The target is a putative pre-16S rRNA nuclease from an unclassified Ferrovum, possibly just one domain of the protein.

Target sequence: MPEGTLLAFDYGLRFTGIAIGELALRTARPLETIETKNYSECLNLANMIVREWDPVLLVVGLPLDKEGNEQPLTEACRQFARDLESLTSIKSVLIDERYTSLEADLRMKERGLKVKDRMLTQHAEAAAIILQSYMESDVHE

The site spans strand and helix, mixing nonpolar side chains such as the target's Leu25 and Trp53 with polar and charged ones such as Thr5, Glu22, Arg29, Glu52 and Asp54. The binder, a 75-residue miniprotein, meets it with its second and third helices.

Starting binder sequence: SAVDDLLTPRQRRIAPHYQAMLEAVLLELKREGGSRGEAQAVIQVIRNEFRRYGIEEGTIDLLIAQVVARVRAAQ

A model of the two together, with the target as the first chain:
Amino acid sequence: MPEGTLLAFDYGLRFTGIAIGELALRTARPLETIETKNYSECLNLANMIVREWDPVLLVVGLPLDKEGNEQPLTEACRQFARDLESLTSIKSVLIDERYTSLEADLRMKERGLKVKDRMLTQHAEAAAIILQSYMESDVHE
Amino acid sequence: SAVDDLLTPRQRRIAPHYQAMLEAVLLELKREGGSRGEAQAVIQVIRNEFRRYGIEEGTIDLLIAQVVARVRAAQ
């Protein structure tokens, strides 16, 4: 199993959730949520965070509907992954996130977070679920 | 804390996150009755991450000791 730090992104047009993990420990946690008004600002902030943490892999959530069909945001997430890989020279992988928002909400309820706090942290929690799912899968073997 | 004075600004931002990851895993091992060898292997992974950020070995020892103390104090 390769060692190293991973970053995961739950990209959105206004909010992008970010999580950090350690591959050898199979553990992930929310890092932060960035709020941006345009794509270029989001990409630049993400690049700065990637440079701070120097991860070995980037994990980007890929939104699909329940049937696995693409949505309008699906292509934006693919483009984000490609552009961030180009800027950072760190490989990106796309991970199916069909159930991540529900899982994040359930985890926050288990922690006793209030509804308002859940809205503010939901994106970083979703990114953590994405990263945990990747690390628990056999894809990276 | 006193250990923060031994860290660069970047190291101060990153160290708590690796400490949190280490703490979570060590707590899980303690609950499951994990061996000392398993705990040492997990600690070694985090030690290597601290080295990657240029943290000196003595400072790494202090950062890890903080986590170990918290784990020992927990139920």
């Amino acid at each position: 199993m390769p060692e190293g730090t991973l970053l995961a992104f739950d990209y959105g047009l206004r909010f992008t959730g970010i999580a950090i993990g350690e591959l050898a420990l199979r553990t992930a946690r929310p890092l932060e949520t960035i709020e941006t008004k345009n794509y270029s600002e989001c990409l630049n902030l993400a690049n700065m965070i990637v440079r701070e943490w120097d991860p070995v892999l980037l994990v980007v959530g890929l939104p699909l509907d329940k049937e696995g069909n693409e949505q309008p945001l699906t292509e934006a997430c693919r483009q984000f992954a490609r552009d961030l890989e180009s800027l950072t020279s760190i490989k990106s992988v796309l991970i199916d996130e069909r159930y991540t928002s529900l899982e994040a909400d359930l985890r926050m309820k288990e922690r006793g977070l209030k509804v308002k706090d859940r809205m503010l942290t939901q994106h970083a929690e979703a990114a953590a679920i994405i990263l945990q799912s990747y690390m628990e899968s056999d894809v990276h073997e | 804390s006193a250990v923060d004075d031994l860290l660069t600004p970047r190291q101060r931002r990153i160290a708590p996150h690796y400490q949190a990851m280490l703490e979570a895993v060590l707590l899980e091992l303690k609950r499951e009755g994990g061996s000392r060898g398993e705990a040492q292997a997990v600690i070694q992974v985090i030690r290597n991450e601290f080295r990657r950020y240029g943290i000196e070995e003595g400072t790494i020892d202090l950062l890890i000791a903080q986590v170990v103390a918290r784990v020992r104090a927990a139920q």

Every structure and outcome here is computed, and none rests on a binding measurement. Each trial substitutes binder residues in the best design so far and is compared with that design.

## Trial 1: Met21

Problem: Met21 to Phe. This second-helix methionine lies against the target's Gly21, Glu22 and Thr27. Can a ring take its place?

Solution: The substitution is predicted to destabilize the complex greatly, and no reliable pose emerges. A rigid ring probably cannot follow the surface as a flexible methionine does.

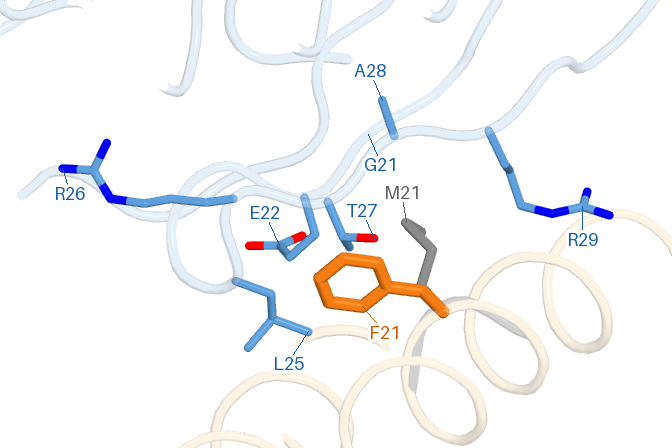
Met21 to Phe near target Gly21, Glu22 and Thr27, with the old side chain gray, the new one orange and target residues blue. Dashes in these pictures mark polar contacts in a single prediction; a bond that most other predictions lack is treated as absent in the text.

## Trial 2: Tyr18

Problem: Tyr18 to Val. The tyrosine, also on the second helix, hydrogen-bonds to target Thr5 and rests on target Trp53. What does a small nonpolar residue do here?

Solution: A large destabilization is predicted, with the binder's placement uncertain. Valine has no hydroxyl and likely lacks the reach to serve either partner.

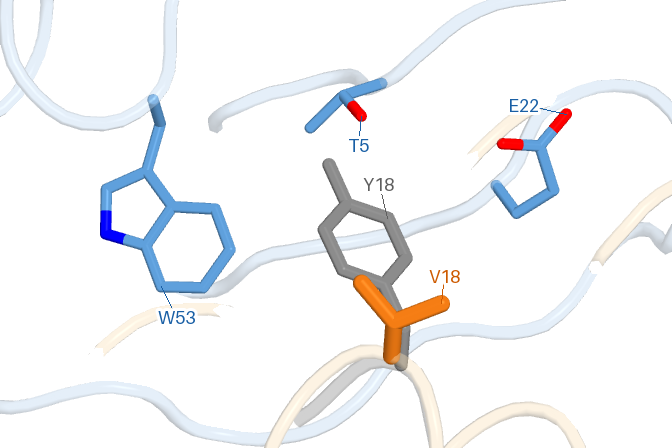
Tyr18 to Val, with target Thr5, Glu22 and Trp53.

## Trial 3: Val25

Problem: Val25 to Ile. Further along that helix, the valine touches the target's Leu25 and Thr27. What does one more carbon bring?

Solution: The complex is predicted to be far less stable. Isoleucine keeps both contacts, and binder Met21 gains one with target Ile20, so the contacts do not explain the loss.

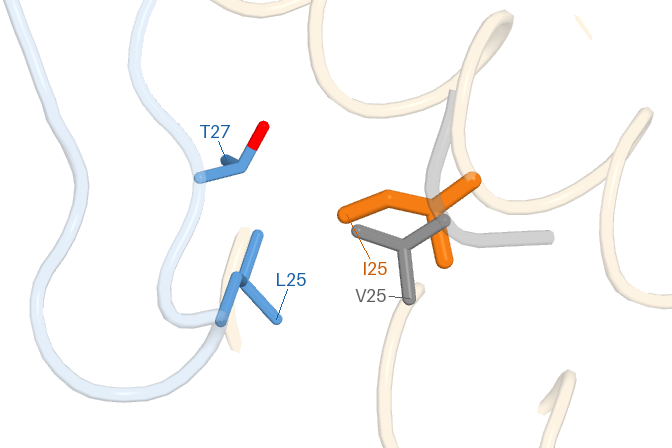
Val25 to Ile, with target Leu25 and Thr27.

## Trial 4: Tyr18 and Met21

Problem: Tyr18 to Phe and Met21 to Leu. The tyrosine engages target Thr5 and Trp53, and the methionine covers target Gly21, Glu22 and Thr27. Are close chemical relatives interchangeable?

Solution: Together they are predicted to destabilize the complex severely, leaving no dependable pose. The missing hydroxyl or leucine's branching could be responsible, but neither is tested alone.

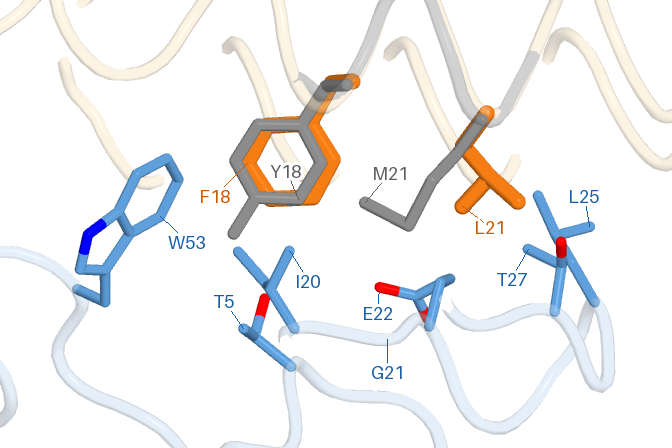
Tyr18 to Phe and Met21 to Leu, with target Thr5, Gly21, Glu22, Thr27 and Trp53.

## Trial 5: Arg10 and Arg52

Problem: Arg10 to Tyr and Arg52 to Pro. On the second helix, Arg10 hydrogen-bonds to the backbone of target Arg51 and Glu52. On the third, Arg52 bonds to target Thr5 and Asp54, including a salt bridge with the latter. How does the pair fare?

Solution: Predicted stability falls sharply, and the docking is unresolved. Both arginines' bonding groups disappear and proline may distort the helix, though the blame cannot be divided.

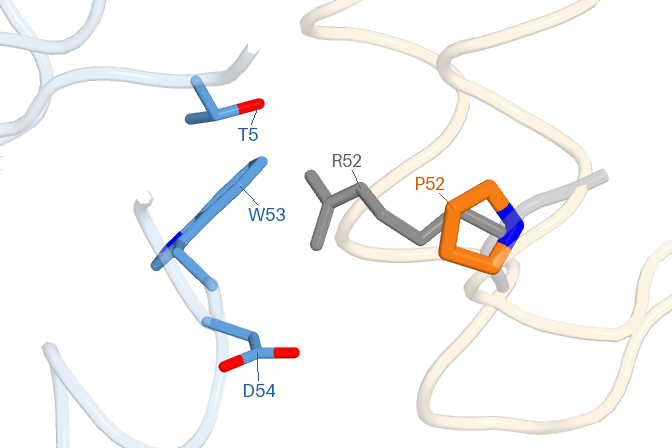
Arg52 to Pro, with target Thr5, Trp53 and Asp54.

## Trial 6: Tyr18

Problem: Tyr18 to Ile. Can a side chain larger than valine stand in for tyrosine against target Thr5 and Trp53?

Solution: This is predicted to destabilize the complex strongly, again without a trustworthy pose. Extra nonpolar bulk apparently cannot replace a flat ring tipped with a hydroxyl.

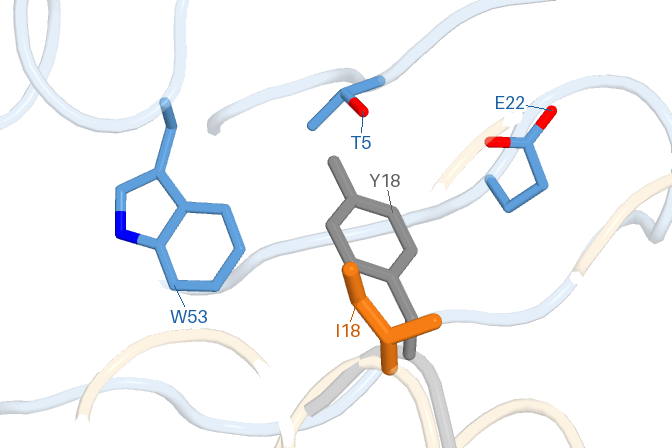
Tyr18 to Ile, with target Thr5, Glu22 and Trp53.

## Trial 7: Ala20

Problem: Ala20 to Ser. This second-helix alanine sits against target Arg29. What follows from adding a hydroxyl?

Solution: The prediction is a much less stable complex with no settled arrangement. Serine favors helices less than alanine does, and its hydroxyl may suit this contact poorly.

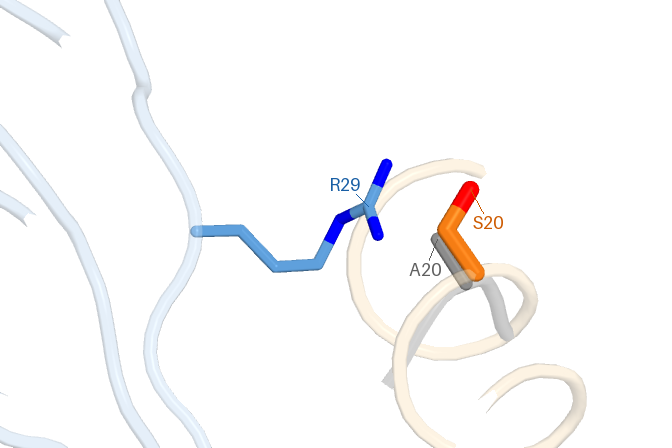
Ala20 to Ser, with target Arg29.

## Trial 8: Glu38

Problem: Glu38 to Lys. This third-helix glutamate makes no lasting contact with the target. Does reversing its charge matter?

Solution: The reversal is predicted to stabilize the complex, and it is carried forward. Lysine makes no lasting contact either, although binder Met21 now reaches target Arg29. The contacts offer no direct explanation, and a shift in the binder's charge balance is one possibility.

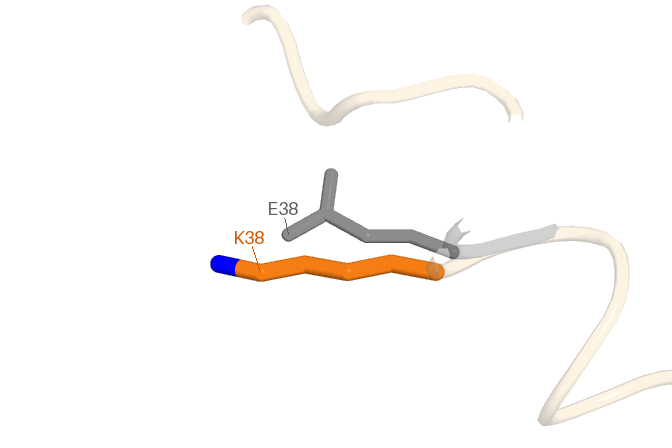
Glu38 to Lys, with no target residue near enough to draw.

## Trial 9: Ala24

Problem: Ala24 to Glu. The alanine, on the second helix, has no persistent target partner. What happens with a longer, acidic side chain?

Solution: A more stable complex is predicted, so Glu24 joins Lys38 in the best design so far. The glutamate lies against target Arg111 and forms a salt bridge with it, while binder Arg10 gains contact with target Glu52. Reaching a positive charge beyond alanine's range probably accounts for the gain.

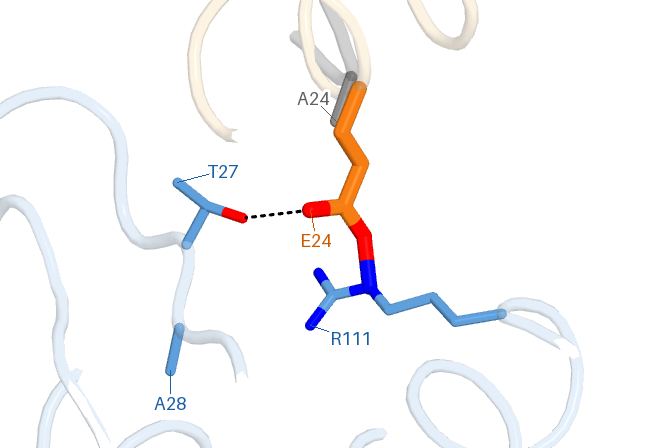
Ala24 to Glu, with target Thr27, Ala28 and Arg111.

## Trial 10: Met21

Problem: Met21 to Ala. The methionine now contacts the target's Ile20, Gly21, Thr27 and Arg29. What does shortening it do?

Solution: The substitution is predicted to destabilize the complex. Alanine only grazes target Glu22, Leu25 and Thr27. Binder His17 and Tyr18 find new partners, but binder His17, Glu24 and Val25 lose packing against target Leu31, Arg111 and Thr27, respectively. Since phenylalanine also fares badly, the position seems to need both length and flexibility.

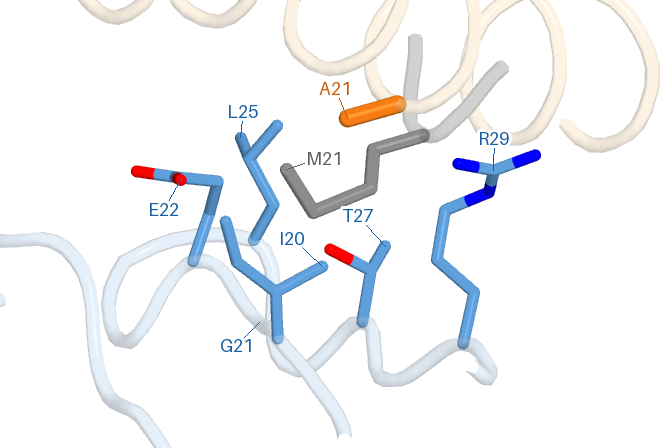
Met21 to Ala, with target Ile20, Gly21, Glu22, Leu25, Thr27 and Arg29.

## Trial 11: Glu24

Problem: Glu24 to Arg. The glutamate touches target Arg111 and pairs with its charge. Will a long basic side chain serve as well?

Solution: The complex is predicted to lose a great deal of stability, and no credible pose is found. Repulsion from target Arg111 and nearby Arg29 is the likely cause, consistent with glutamate outperforming alanine here.

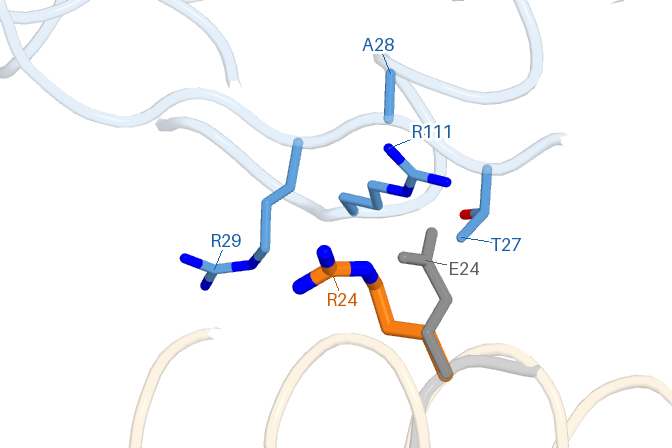
Glu24 to Arg, with target Arg29 and Arg111.

## Trial 12: Ile14 and Arg52

Problem: Ile14 to Leu and Arg52 to Ile. The second-helix isoleucine leans on target Trp53. The arginine hydrogen-bonds to target Thr5 and the backbone of Trp53 and Asp54, and forms a salt bridge with Asp54. What do these nonpolar replacements do?

Solution: They are predicted to destabilize the complex heavily, leaving its geometry in doubt. Isoleucine cannot make arginine's side-chain bonds, but leucine's altered shape may contribute too.

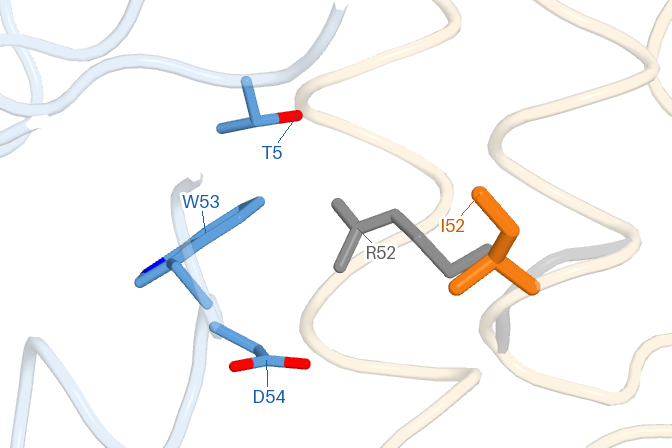
Arg52 to Ile, with target Thr5, Trp53 and Asp54.

## Trial 13: Val45

Problem: Val45 to Glu. From the third helix, the valine nestles against the target's Glu22, Ala24 and Leu25. How is a charge received here?

Solution: A steep drop in stability is predicted, with no convincing pose. The carboxylate would probably be partly buried on a nonpolar patch, close to the like charge of target Glu22.

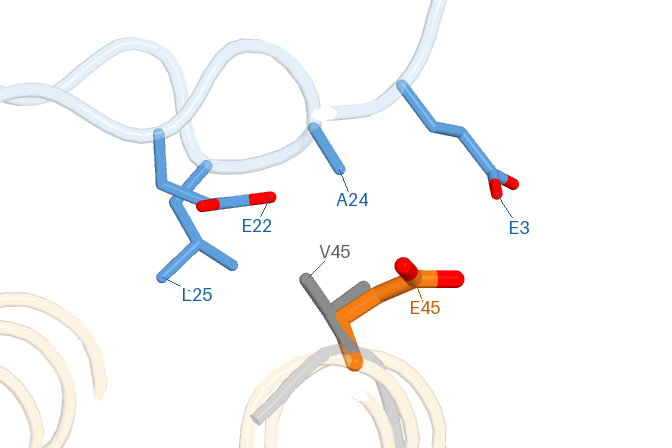
Val45 to Glu, with target Glu3, Glu22, Ala24 and Leu25.

## Trial 14: Tyr53

Problem: Tyr53 to Glu. This third-helix tyrosine hydrogen-bonds to the backbone of target Trp53. Can another polar residue do its job?

Solution: Glutamate is predicted to destabilize the complex greatly, and the binder finds no clear position. It cannot normally donate a hydrogen bond as tyrosine does, and target Glu52 may repel it.

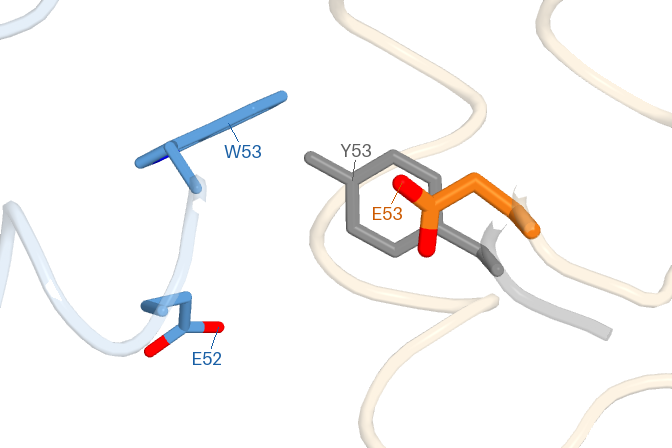
Tyr53 to Glu, with target Glu52 and Trp53.

## Trial 15: Tyr18

Problem: Tyr18 to Asn. The tyrosine still bonds to target Thr5 and covers Trp53. Is a hydrogen-bonding amide enough?

Solution: The predicted complex is far less stable, and its pose is indeterminate. Asparagine, like valine and isoleucine, is short and has no ring, which suggests that tyrosine's reach and aromatic surface matter.

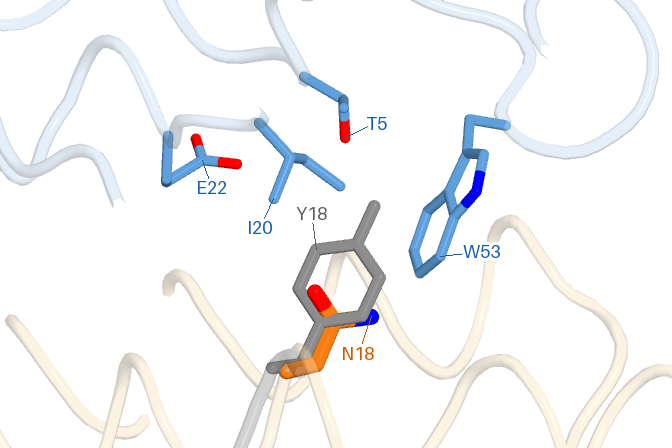
Tyr18 to Asn, with target Thr5, Ile20, Glu22 and Trp53.

## Trial 16: Gly34 and Glu49

Problem: Gly34 to Ala and Glu49 to Asn. The glycine lies in a loop without steady target contact. The third-helix glutamate hydrogen-bonds to target Thr5 and presses against target Glu22, another acid. What is the combined effect?

Solution: The pair is predicted to stabilize the complex, and both are kept. Asn49 hydrogen-bonds to target Thr5 and Glu22, Ala34 remains out of contact, and binder Arg52 loses its salt bridge with target Asp54. Trading repulsion for a hydrogen bond is a plausible reason, though alanine could also stiffen the loop and neither substitution is isolated.

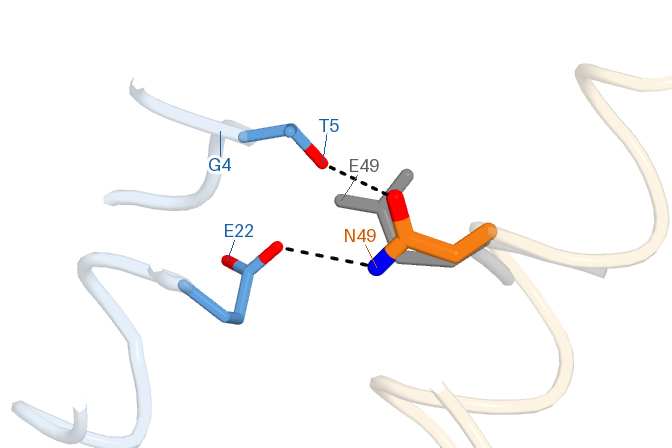
Glu49 to Asn, with target Gly4, Thr5 and Glu22.

## Trial 17: Ile14

Problem: Ile14 to Tyr. The isoleucine sits on target Trp53. What does a larger, aromatic side chain offer?

Solution: It is predicted to destabilize the complex substantially. Tyrosine touches target Trp53 and Glu52 and hydrogen-bonds to the Glu52 backbone, but binder Arg10 loses both its packing and its bond to that glutamate. The ring seems to displace a useful neighbor.

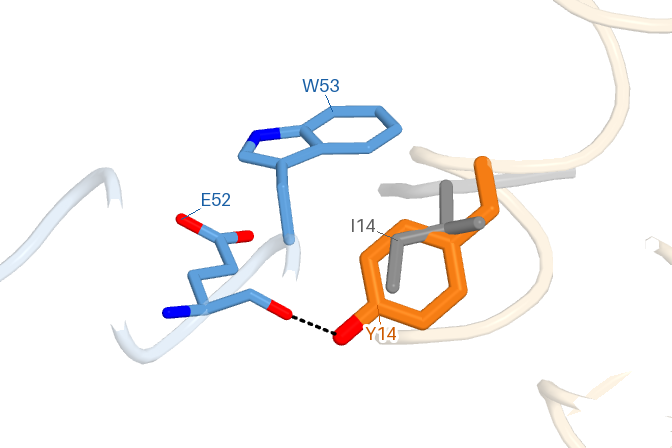
Ile14 to Tyr, with target Glu52 and Trp53.

## What the target wants

The best design overall comes from trial 16 and carries Ala24 to Glu, Gly34 to Ala, Glu38 to Lys and Glu49 to Asn. It is predicted to form a far more stable complex than the starting design, with a confidently modelled interface.

Final binder sequence: SAVDDLLTPRQRRIAPHYQAMLEEVLLELKREGASRGKAQAVIQVIRNNFRRYGIEEGTIDLLIAQVVARVRAAQ

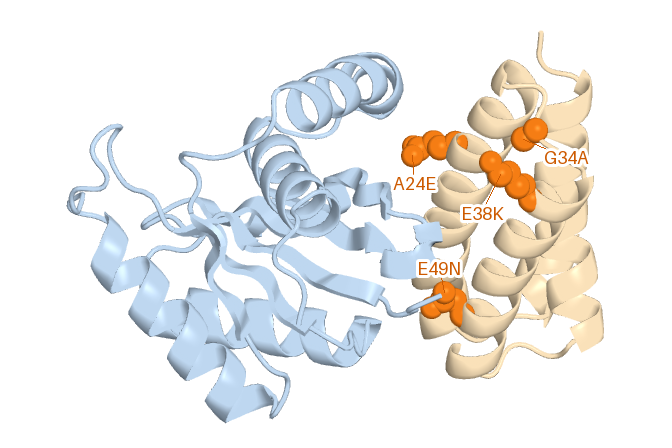
The whole final complex, with the target pale blue, the binder pale orange and side chains that differ from the start as orange spheres.

The predictions favor closely fitted packing. Binder Ile14, His17, Tyr18 and Tyr53 gather around target Trp53, with both tyrosines also making hydrogen bonds. Binder Val25, Val42, Val45 and Ile46 surround target Leu25, while flexible Met21 and small Ala20 lie beside target Arg29.

Around this core, they favor complementary polar groups. Binder Glu24 pairs with target Arg29 and Arg111, and Glu28 with target Arg107. Binder Arg10 and Arg13 engage target Glu52, and Arg52 bonds to target Thr5 and the Asp54 backbone. Neutral Asn49 appears to suit target Glu22, although it is tested only alongside Ala34. Away from the interface, lysine is preferred to glutamate at binder position 38.

On the binder, the predictions argue against extra bulk at 14 and 25, short side chains at 18, serine at 20, a ring or alanine at 21, positive charge at 24, and acids at 45 and 53.